# Fitting a Minibinder to a Nonpolar Patch Among Charges

How does a small helical protein grip a surface that is both greasy and charged? Our target, a polymerase nucleotidyl transferase domain-containing protein from Candidatus Uhrbacteria, presents leucines and isoleucines alongside arginines, aspartates and exposed loop backbone. Covering nonpolar groups is generally favorable, but polar groups that lose their water need new partners.

Here is the target: MTINEIRNRTKPVFAVNNVTFAGVFGSVARGEGTPSSDIDLLVALRGRRSLLDLIRLQRELEEVLQHRVDLIPIDSLHPRVKPQAMAELCDIYGQRPAL

We start from this 83-residue minibinder: SRIREVKRRIRARKDVILERLGQLGPEVREIRENTVEDLKREYREIMADDDEDVVEDFDDQLESLQERVEKMLEREAEYARQQ

Folding the sequences together gives this model.
Amino acid sequence: MTINEIRNRTKPVFAVNNVTFAGVFGSVARGEGTPSSDIDLLVALRGRRSLLDLIRLQRELEEVLQHRVDLIPIDSLHPRVKPQAMAELCDIYGQRPAL
Amino acid sequence: SRIREVKRRIRARKDVILERLGQLGPEVREIRENTVEDLKREYREIMADDDEDVVEDFDDQLESLQERVEKMLEREAEYARQQ
């Protein structure tokens, strides 16, 4: 599955779920993904959020992508891994937040 | 019955999830508190619901939530070892 396919399929889901930014990182972003690879997504959400909100967003994304998704809020990245994740990040929705 | 059996499992998952949420560190306090609030509210709603599909879907959601909380706890433990 290509980044462009991911962008097109996920856009309607992000639009209705208070997502302000999303990007692909990990093996798919590096061009190393396999048909069985998880799709690693970094997201920023507007407003109040709970882990139930994240689980629901993840399930909707898995439905439209037909792949497992590892969904990570951008403000939950550990400082040690954040530079590497941001360096390989492929933006697919919205505007990358100033950090 | 099937719905009663699923609701019993939902109660058990809810209790475990609330306990494990309480073990998360201070960096995630806001999302943890929001999750506790939402889980308790939605649990009450689901226990009054008679639609098997809705109840079974909520059970699946709690399984996913429990997996996410466990992963968060594992990451916190890993980062603590690296300090």

All structures and binding effects here are a prediction model's presumably sensible guesses, not measurements.

## 1. Asp38Glu and Arg68Val

We begin with Asp38Glu and Arg68Val, and predicted binding is about the same. On binder helix 2, the longer acid trades a salt bridge with target Arg48 for one with Arg56. On helix 3, valine still touches target Ile55 but loses arginine's contact with Leu54 and its hydrogen bonds to Gln58 and the Leu71 backbone. The starting design remains the running best.

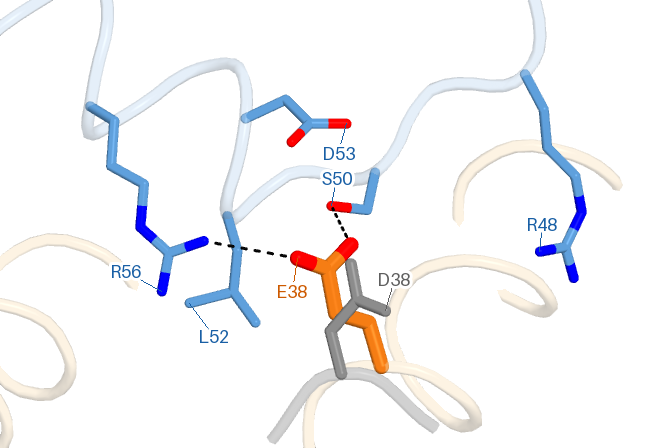
Asp38Glu beside target Arg48, Ser50 and Arg56, with the old side chain gray, the new one orange and target residues blue. The close-ups each come from a single predicted structure, whose polar contacts are dashed; a bond that most other predictions lack is treated as absent in the text.

## 2. Glu37Tyr and Asp57Tyr

Glu37Tyr with Asp57Tyr leaves predicted binding essentially unchanged. The acids form salt bridges with target Arg48 and Arg59, respectively, which the tyrosines only graze. Those bridges seem dispensable, although a new hydrogen bond from binder Ser64 to target Arg59 may compensate. We keep neither substitution.

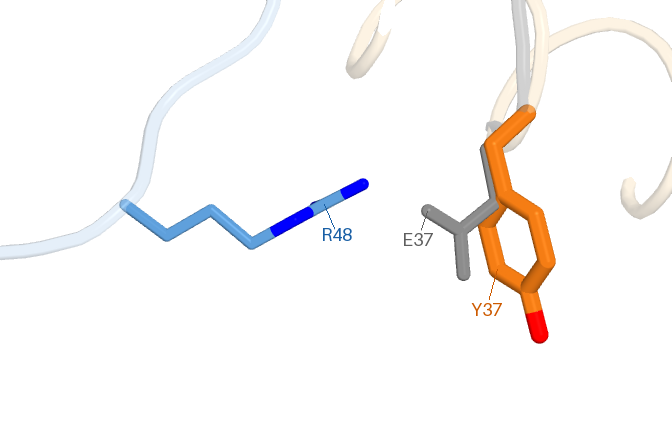
Glu37Tyr beside target Arg48.

## 3. Glu27Ile and Ile31Trp

With Glu27Ile and Ile31Trp, the design is predicted to bind more tightly. In a binder loop, Glu27 has no steady partner, whereas isoleucine rests against target Ser76, His78 and Pro79. On helix 2, tryptophan retains Ile31's contacts with target Arg49, Ser50, Leu51 and Leu54, reaches Leu45 and Pro73, and hydrogen-bonds to Asp75.

An indole plausibly suits this mixed surface, offering a broad nonpolar face and an NH donor. We cannot divide the credit, and both substitutions enter the running best.

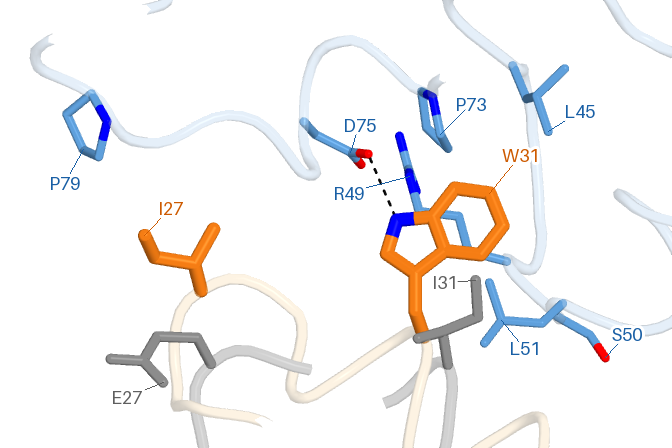
Ile31Trp and Glu27Ile with target residues including Leu51, Pro73, Asp75 and Pro79.

## 4. Leu21Asn and Val28Leu

Next come Leu21Asn and Val28Leu, and predicted binding is far weaker. Position 21, on helix 1, only brushes target Leu51 either way. In the loop, leucine loosens valine's contact with target Ser76, while binder Trp31 loses target Leu45 and Asp75. Perhaps the loop unsettles the tryptophan, or polar asparagine disturbs the binder's own core. We discard both.

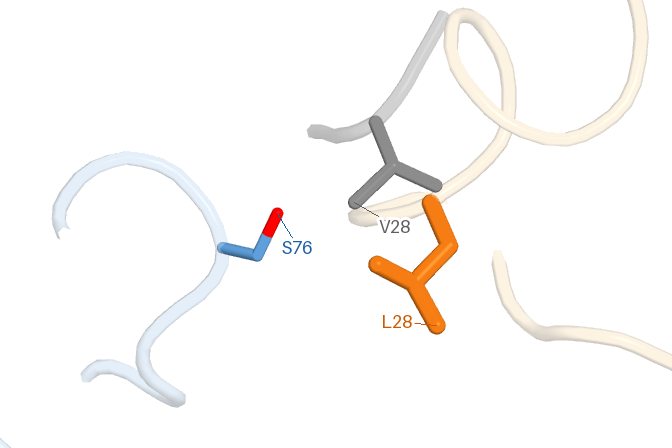
Val28Leu next to target Ser76.

## 5. Arg13Tyr and Tyr79Glu

The design carrying Arg13Tyr and Tyr79Glu roughly matches the running best in silico. Neither residue at 13, on helix 1, steadily meets the target. On helix 3, glutamate largely gives up tyrosine's contact with target His78 and Val81, suggesting that this contact contributes little. The running best stands.

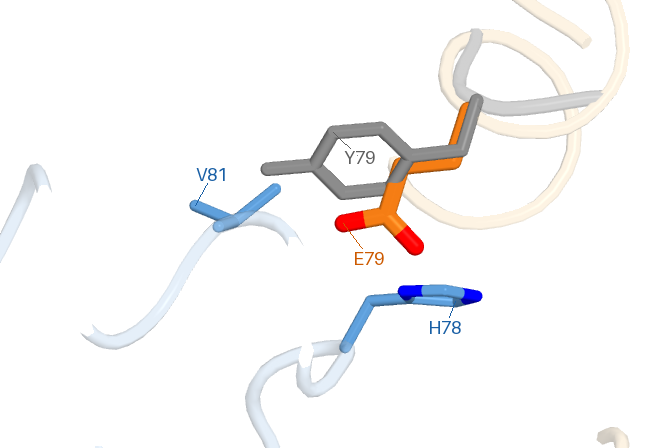
Tyr79Glu near target His78 and Val81.

## 6. Leu65Ile and Tyr79Phe

Leu65Ile and Tyr79Phe, both on helix 3, make little difference to predicted binding. Isoleucine keeps target Leu52 and Ile55 but loses Leu51, while phenylalanine keeps target His78 and Val81 and adds Arg80. These conservative substitutions apparently preserve enough packing, but neither is carried forward.

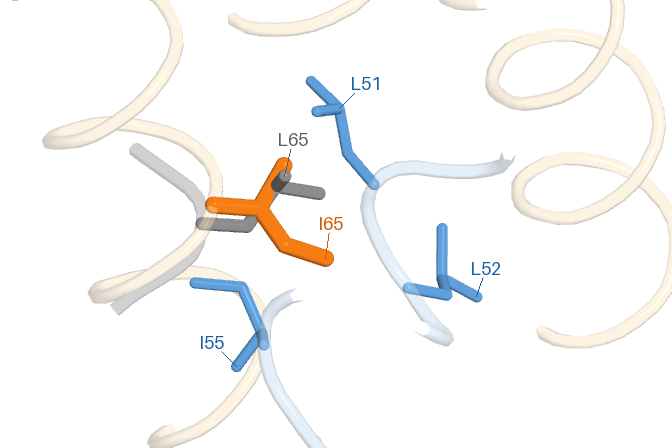
Leu65Ile with target Leu51, Leu52 and Ile55.

## 7. Glu30Gln and Glu37Tyr

When we combine Glu30Gln and Glu37Tyr, predicted binding holds steady. Helix 2 gives up their salt bridges to target Arg49 and Arg48, respectively. Such pairs may be worth little because water already stabilizes the separate charges. We keep the glutamates.

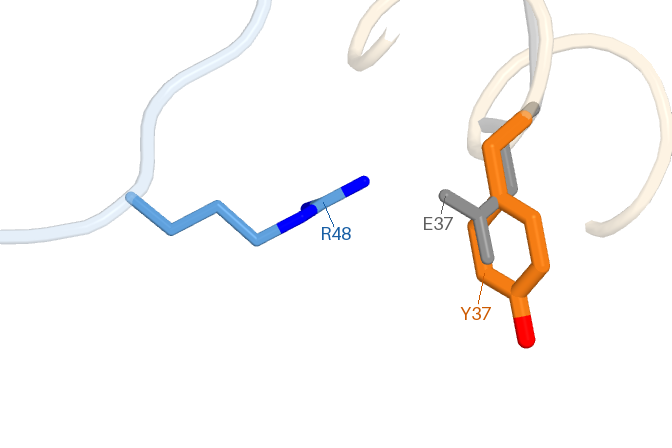
Glu37Tyr and target Arg48.

## 8. Thr35Val and Glu37Gln

The pairing of Thr35Val and Glu37Gln underperforms in silico. Valine resembles threonine in shape and touches target Leu51 and Leu52, but lacks the hydroxyl that hydrogen-bonds to the Leu51 backbone. Glutamine turns the salt bridge with target Arg48 into a hydrogen bond. Since position 37 has tolerated larger changes, the missing hydroxyl is the likelier cause. Both are dropped.

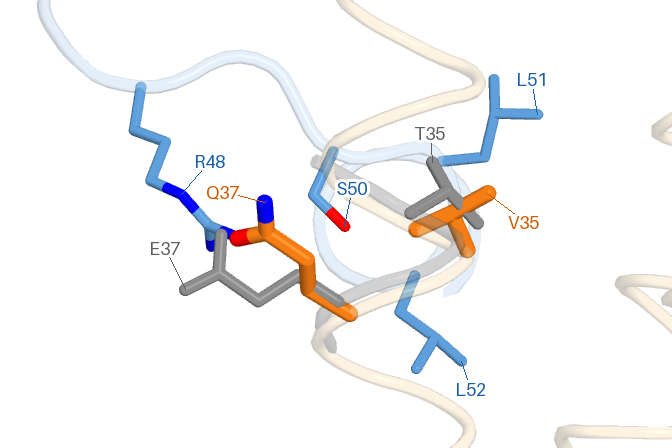
Thr35Val and Glu37Gln with target Arg48, Ser50, Leu51 and Leu52.

## 9. Val28Asn and Arg68Phe

Now take Val28Asn and Arg68Phe: predicted binding is stronger. Asparagine keeps valine's contact with target Ser76 and adds a hydrogen bond. Phenylalanine surrenders arginine's hydrogen bonds to target Gln58 and the Leu71 backbone, but still covers Leu51, Leu54 and Ile55 and now lies against Leu71 and Pro73.

A ring probably suits this greasy patch better than a charge does, and the valine of round 1 may be too short. Either substitution could contribute, and both join the running best.

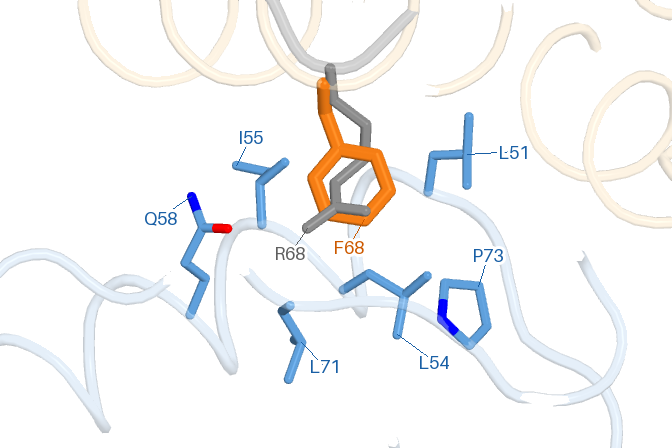
Arg68Phe among target Leu51, Leu54, Ile55, Gln58, Leu71 and Pro73.

## 10. Glu37Gln and Leu39Met

Glu37Gln returns alongside Leu39Met, with no appreciable change in predicted binding. Glutamine again exchanges the salt bridge to target Arg48 for a hydrogen bond, and methionine, like leucine, merely skims target Leu52. We adopt neither, but our suspicion of Thr35Val in round 8 grows.

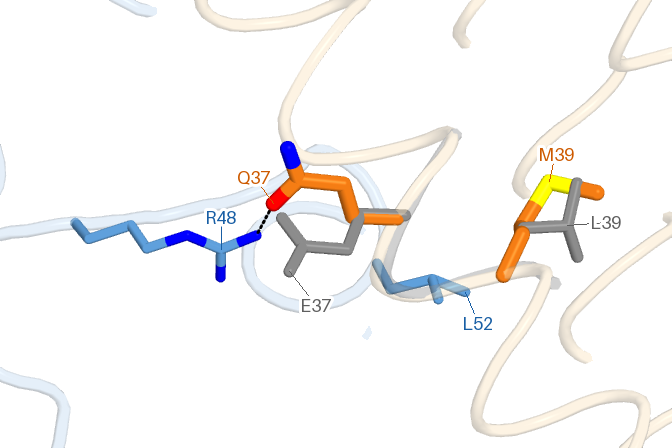
Glu37Gln and Leu39Met with target Arg48 and Leu52.

## 11. Asn28His and Lys71Pro

With Asn28His and Lys71Pro, the design is predicted to bind more weakly. Histidine moves the hydrogen bond to the backbone of target Ser76. Proline removes lysine's salt bridge with target Asp70, along with its proximity to the like-charged target Arg68. Lacking a backbone NH, proline may also disrupt helix 3. We set both aside.

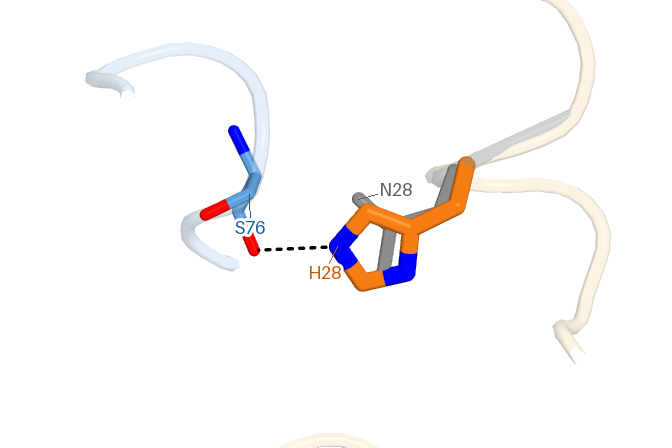
Asn28His beside target Ser76.

## 12. Thr35Gln and Lys71Asn

Thr35Gln with Lys71Asn underperforms by a wide margin in silico. Glutamine keeps the hydrogen bond to the target's Leu51 backbone and adds another to the Arg49 backbone, while asparagine loses the bridge to target Asp70. The whole binder shifts, possibly to accommodate the longer side chain at 35, though the lost lysine may matter too. Neither is kept.

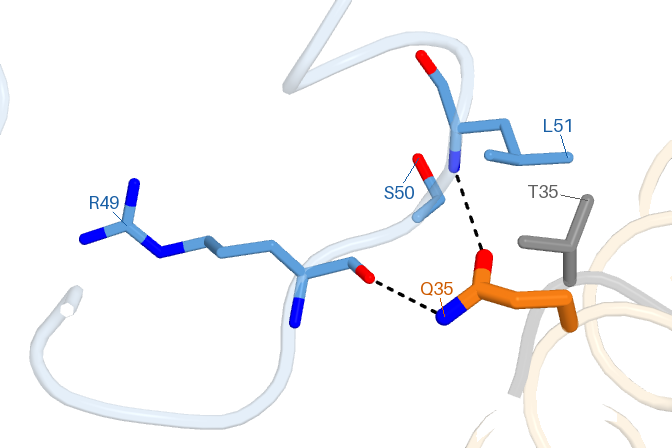
Thr35Gln with target Arg49, Ser50 and Leu51, the old binder superimposed on the new pose.

## 13. Glu37Asp and Asp38Pro

After Glu37Asp and Asp38Pro, predicted binding is much as before. Both positions lose their salt bridges to target Arg48, and position 38 also loses its hydrogen bond to target Ser50. Removing an acid from beside target Asp53 may offset this, but the contacts do not fully explain the tolerance. The running best stays.

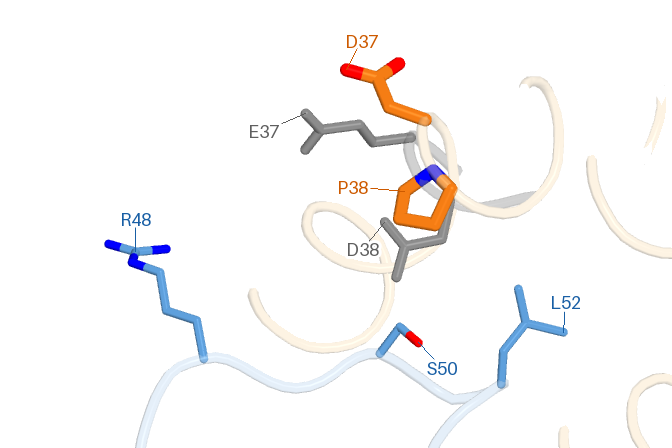
Asp38Pro and Glu37Asp with target Arg48, Ser50 and Leu52.

## 14. Val54Ala and Phe68Met

Val54Ala plus Phe68Met performs about as well as the running best in silico. Binder position 54 has no lasting target contact either way. Methionine loses the ring's reach to target Leu71 and Pro73 but retains Leu51, Leu54 and Ile55, suggesting that nonpolar bulk matters more than aromaticity. We retain valine and phenylalanine.

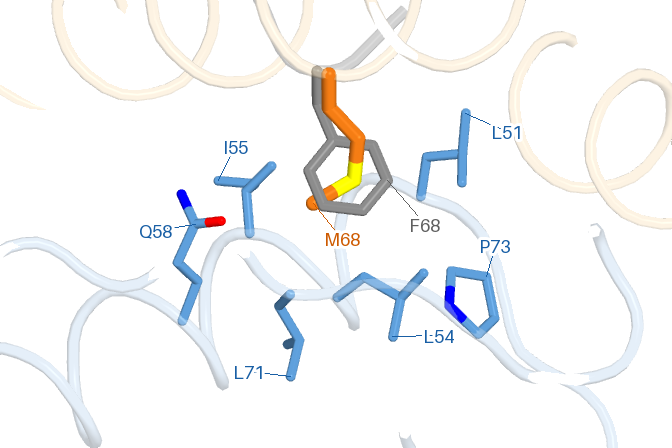
Phe68Met among target Leu51, Leu54, Ile55, Gln58, Leu71 and Pro73.

## 15. Leu39Met and Leu65Phe

For Leu39Met and Leu65Phe, predicted binding is weaker. Methionine, tolerated in round 10, again hardly reaches target Leu52. Phenylalanine adds target Ile55 to leucine's contacts with Leu51 and Leu52, but binder Phe68 loses target Leu51 and binder Gln61 loses target Ile55. The new ring probably crowds its neighbors, and we reject the pair.

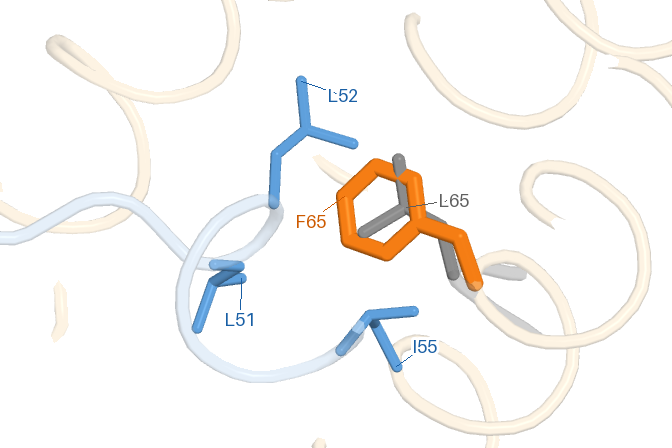
Leu65Phe with target Leu51, Leu52 and Ile55.

## 16. Glu37Leu and Glu67Ser

Glu37Leu and Glu67Ser leave predicted binding level. Leucine replaces the salt bridge to target Arg48 with a glancing contact, and binder position 67 has no steady target partner before or after. Both acids appear expendable, and the running best is unchanged.

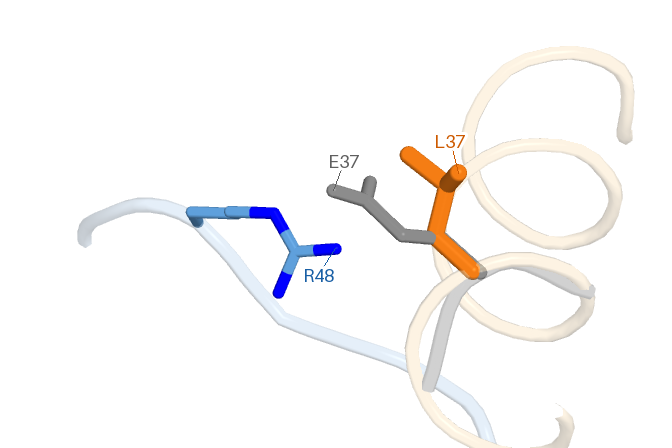
Glu37Leu near target Arg48.

## What this target wants

The overall best comes from round 9, carries Glu27Ile, Val28Asn, Ile31Trp and Arg68Phe, and is predicted to bind far more tightly than the start, with a confidently modelled interface.

Its sequence is: SRIREVKRRIRARKDVILERLGQLGPINREWRENTVEDLKREYREIMADDDEDVVEDFDDQLESLQEFVEKMLEREAEYARQQ

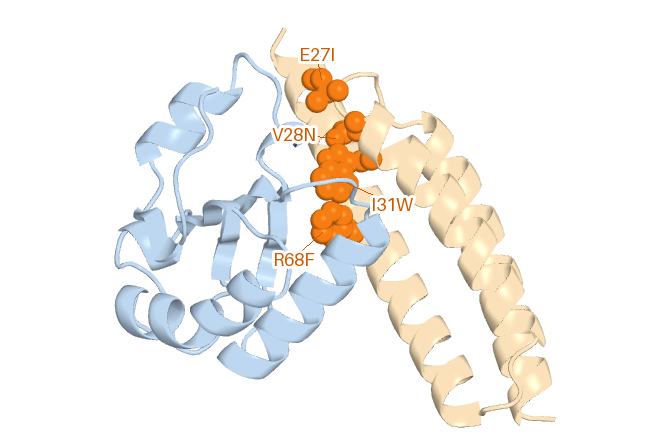
The final complex, with the target pale blue, the binder pale orange and side chains that differ from the start as orange spheres.

Because substitutions come in pairs, preferences at single positions remain inferences. The predictions favor covering the target's patch around Leu51, Leu54, Ile55 and Pro73. On the binder, that means tryptophan at 31, which also hydrogen-bonds to target Asp75, a large nonpolar residue such as phenylalanine or methionine at 68, and leucine or isoleucine at 65. In the binder's loop, they favor Ile27 and Asn28 against target Ser76.

They also favor keeping binder Thr35, a small hydrogen-bonding partner for the target's Leu51 backbone, and perhaps Lys71 opposite target Asp70. The salt bridges from binder positions 30, 37, 38 and 57 appear negotiable.

The predictions argue against removing the hydroxyl or lengthening the side chain at 35, an aromatic ring at 65, and proline or asparagine at 71. Asparagine at 21 and leucine or histidine at 28 likewise appear only in designs predicted to bind more weakly.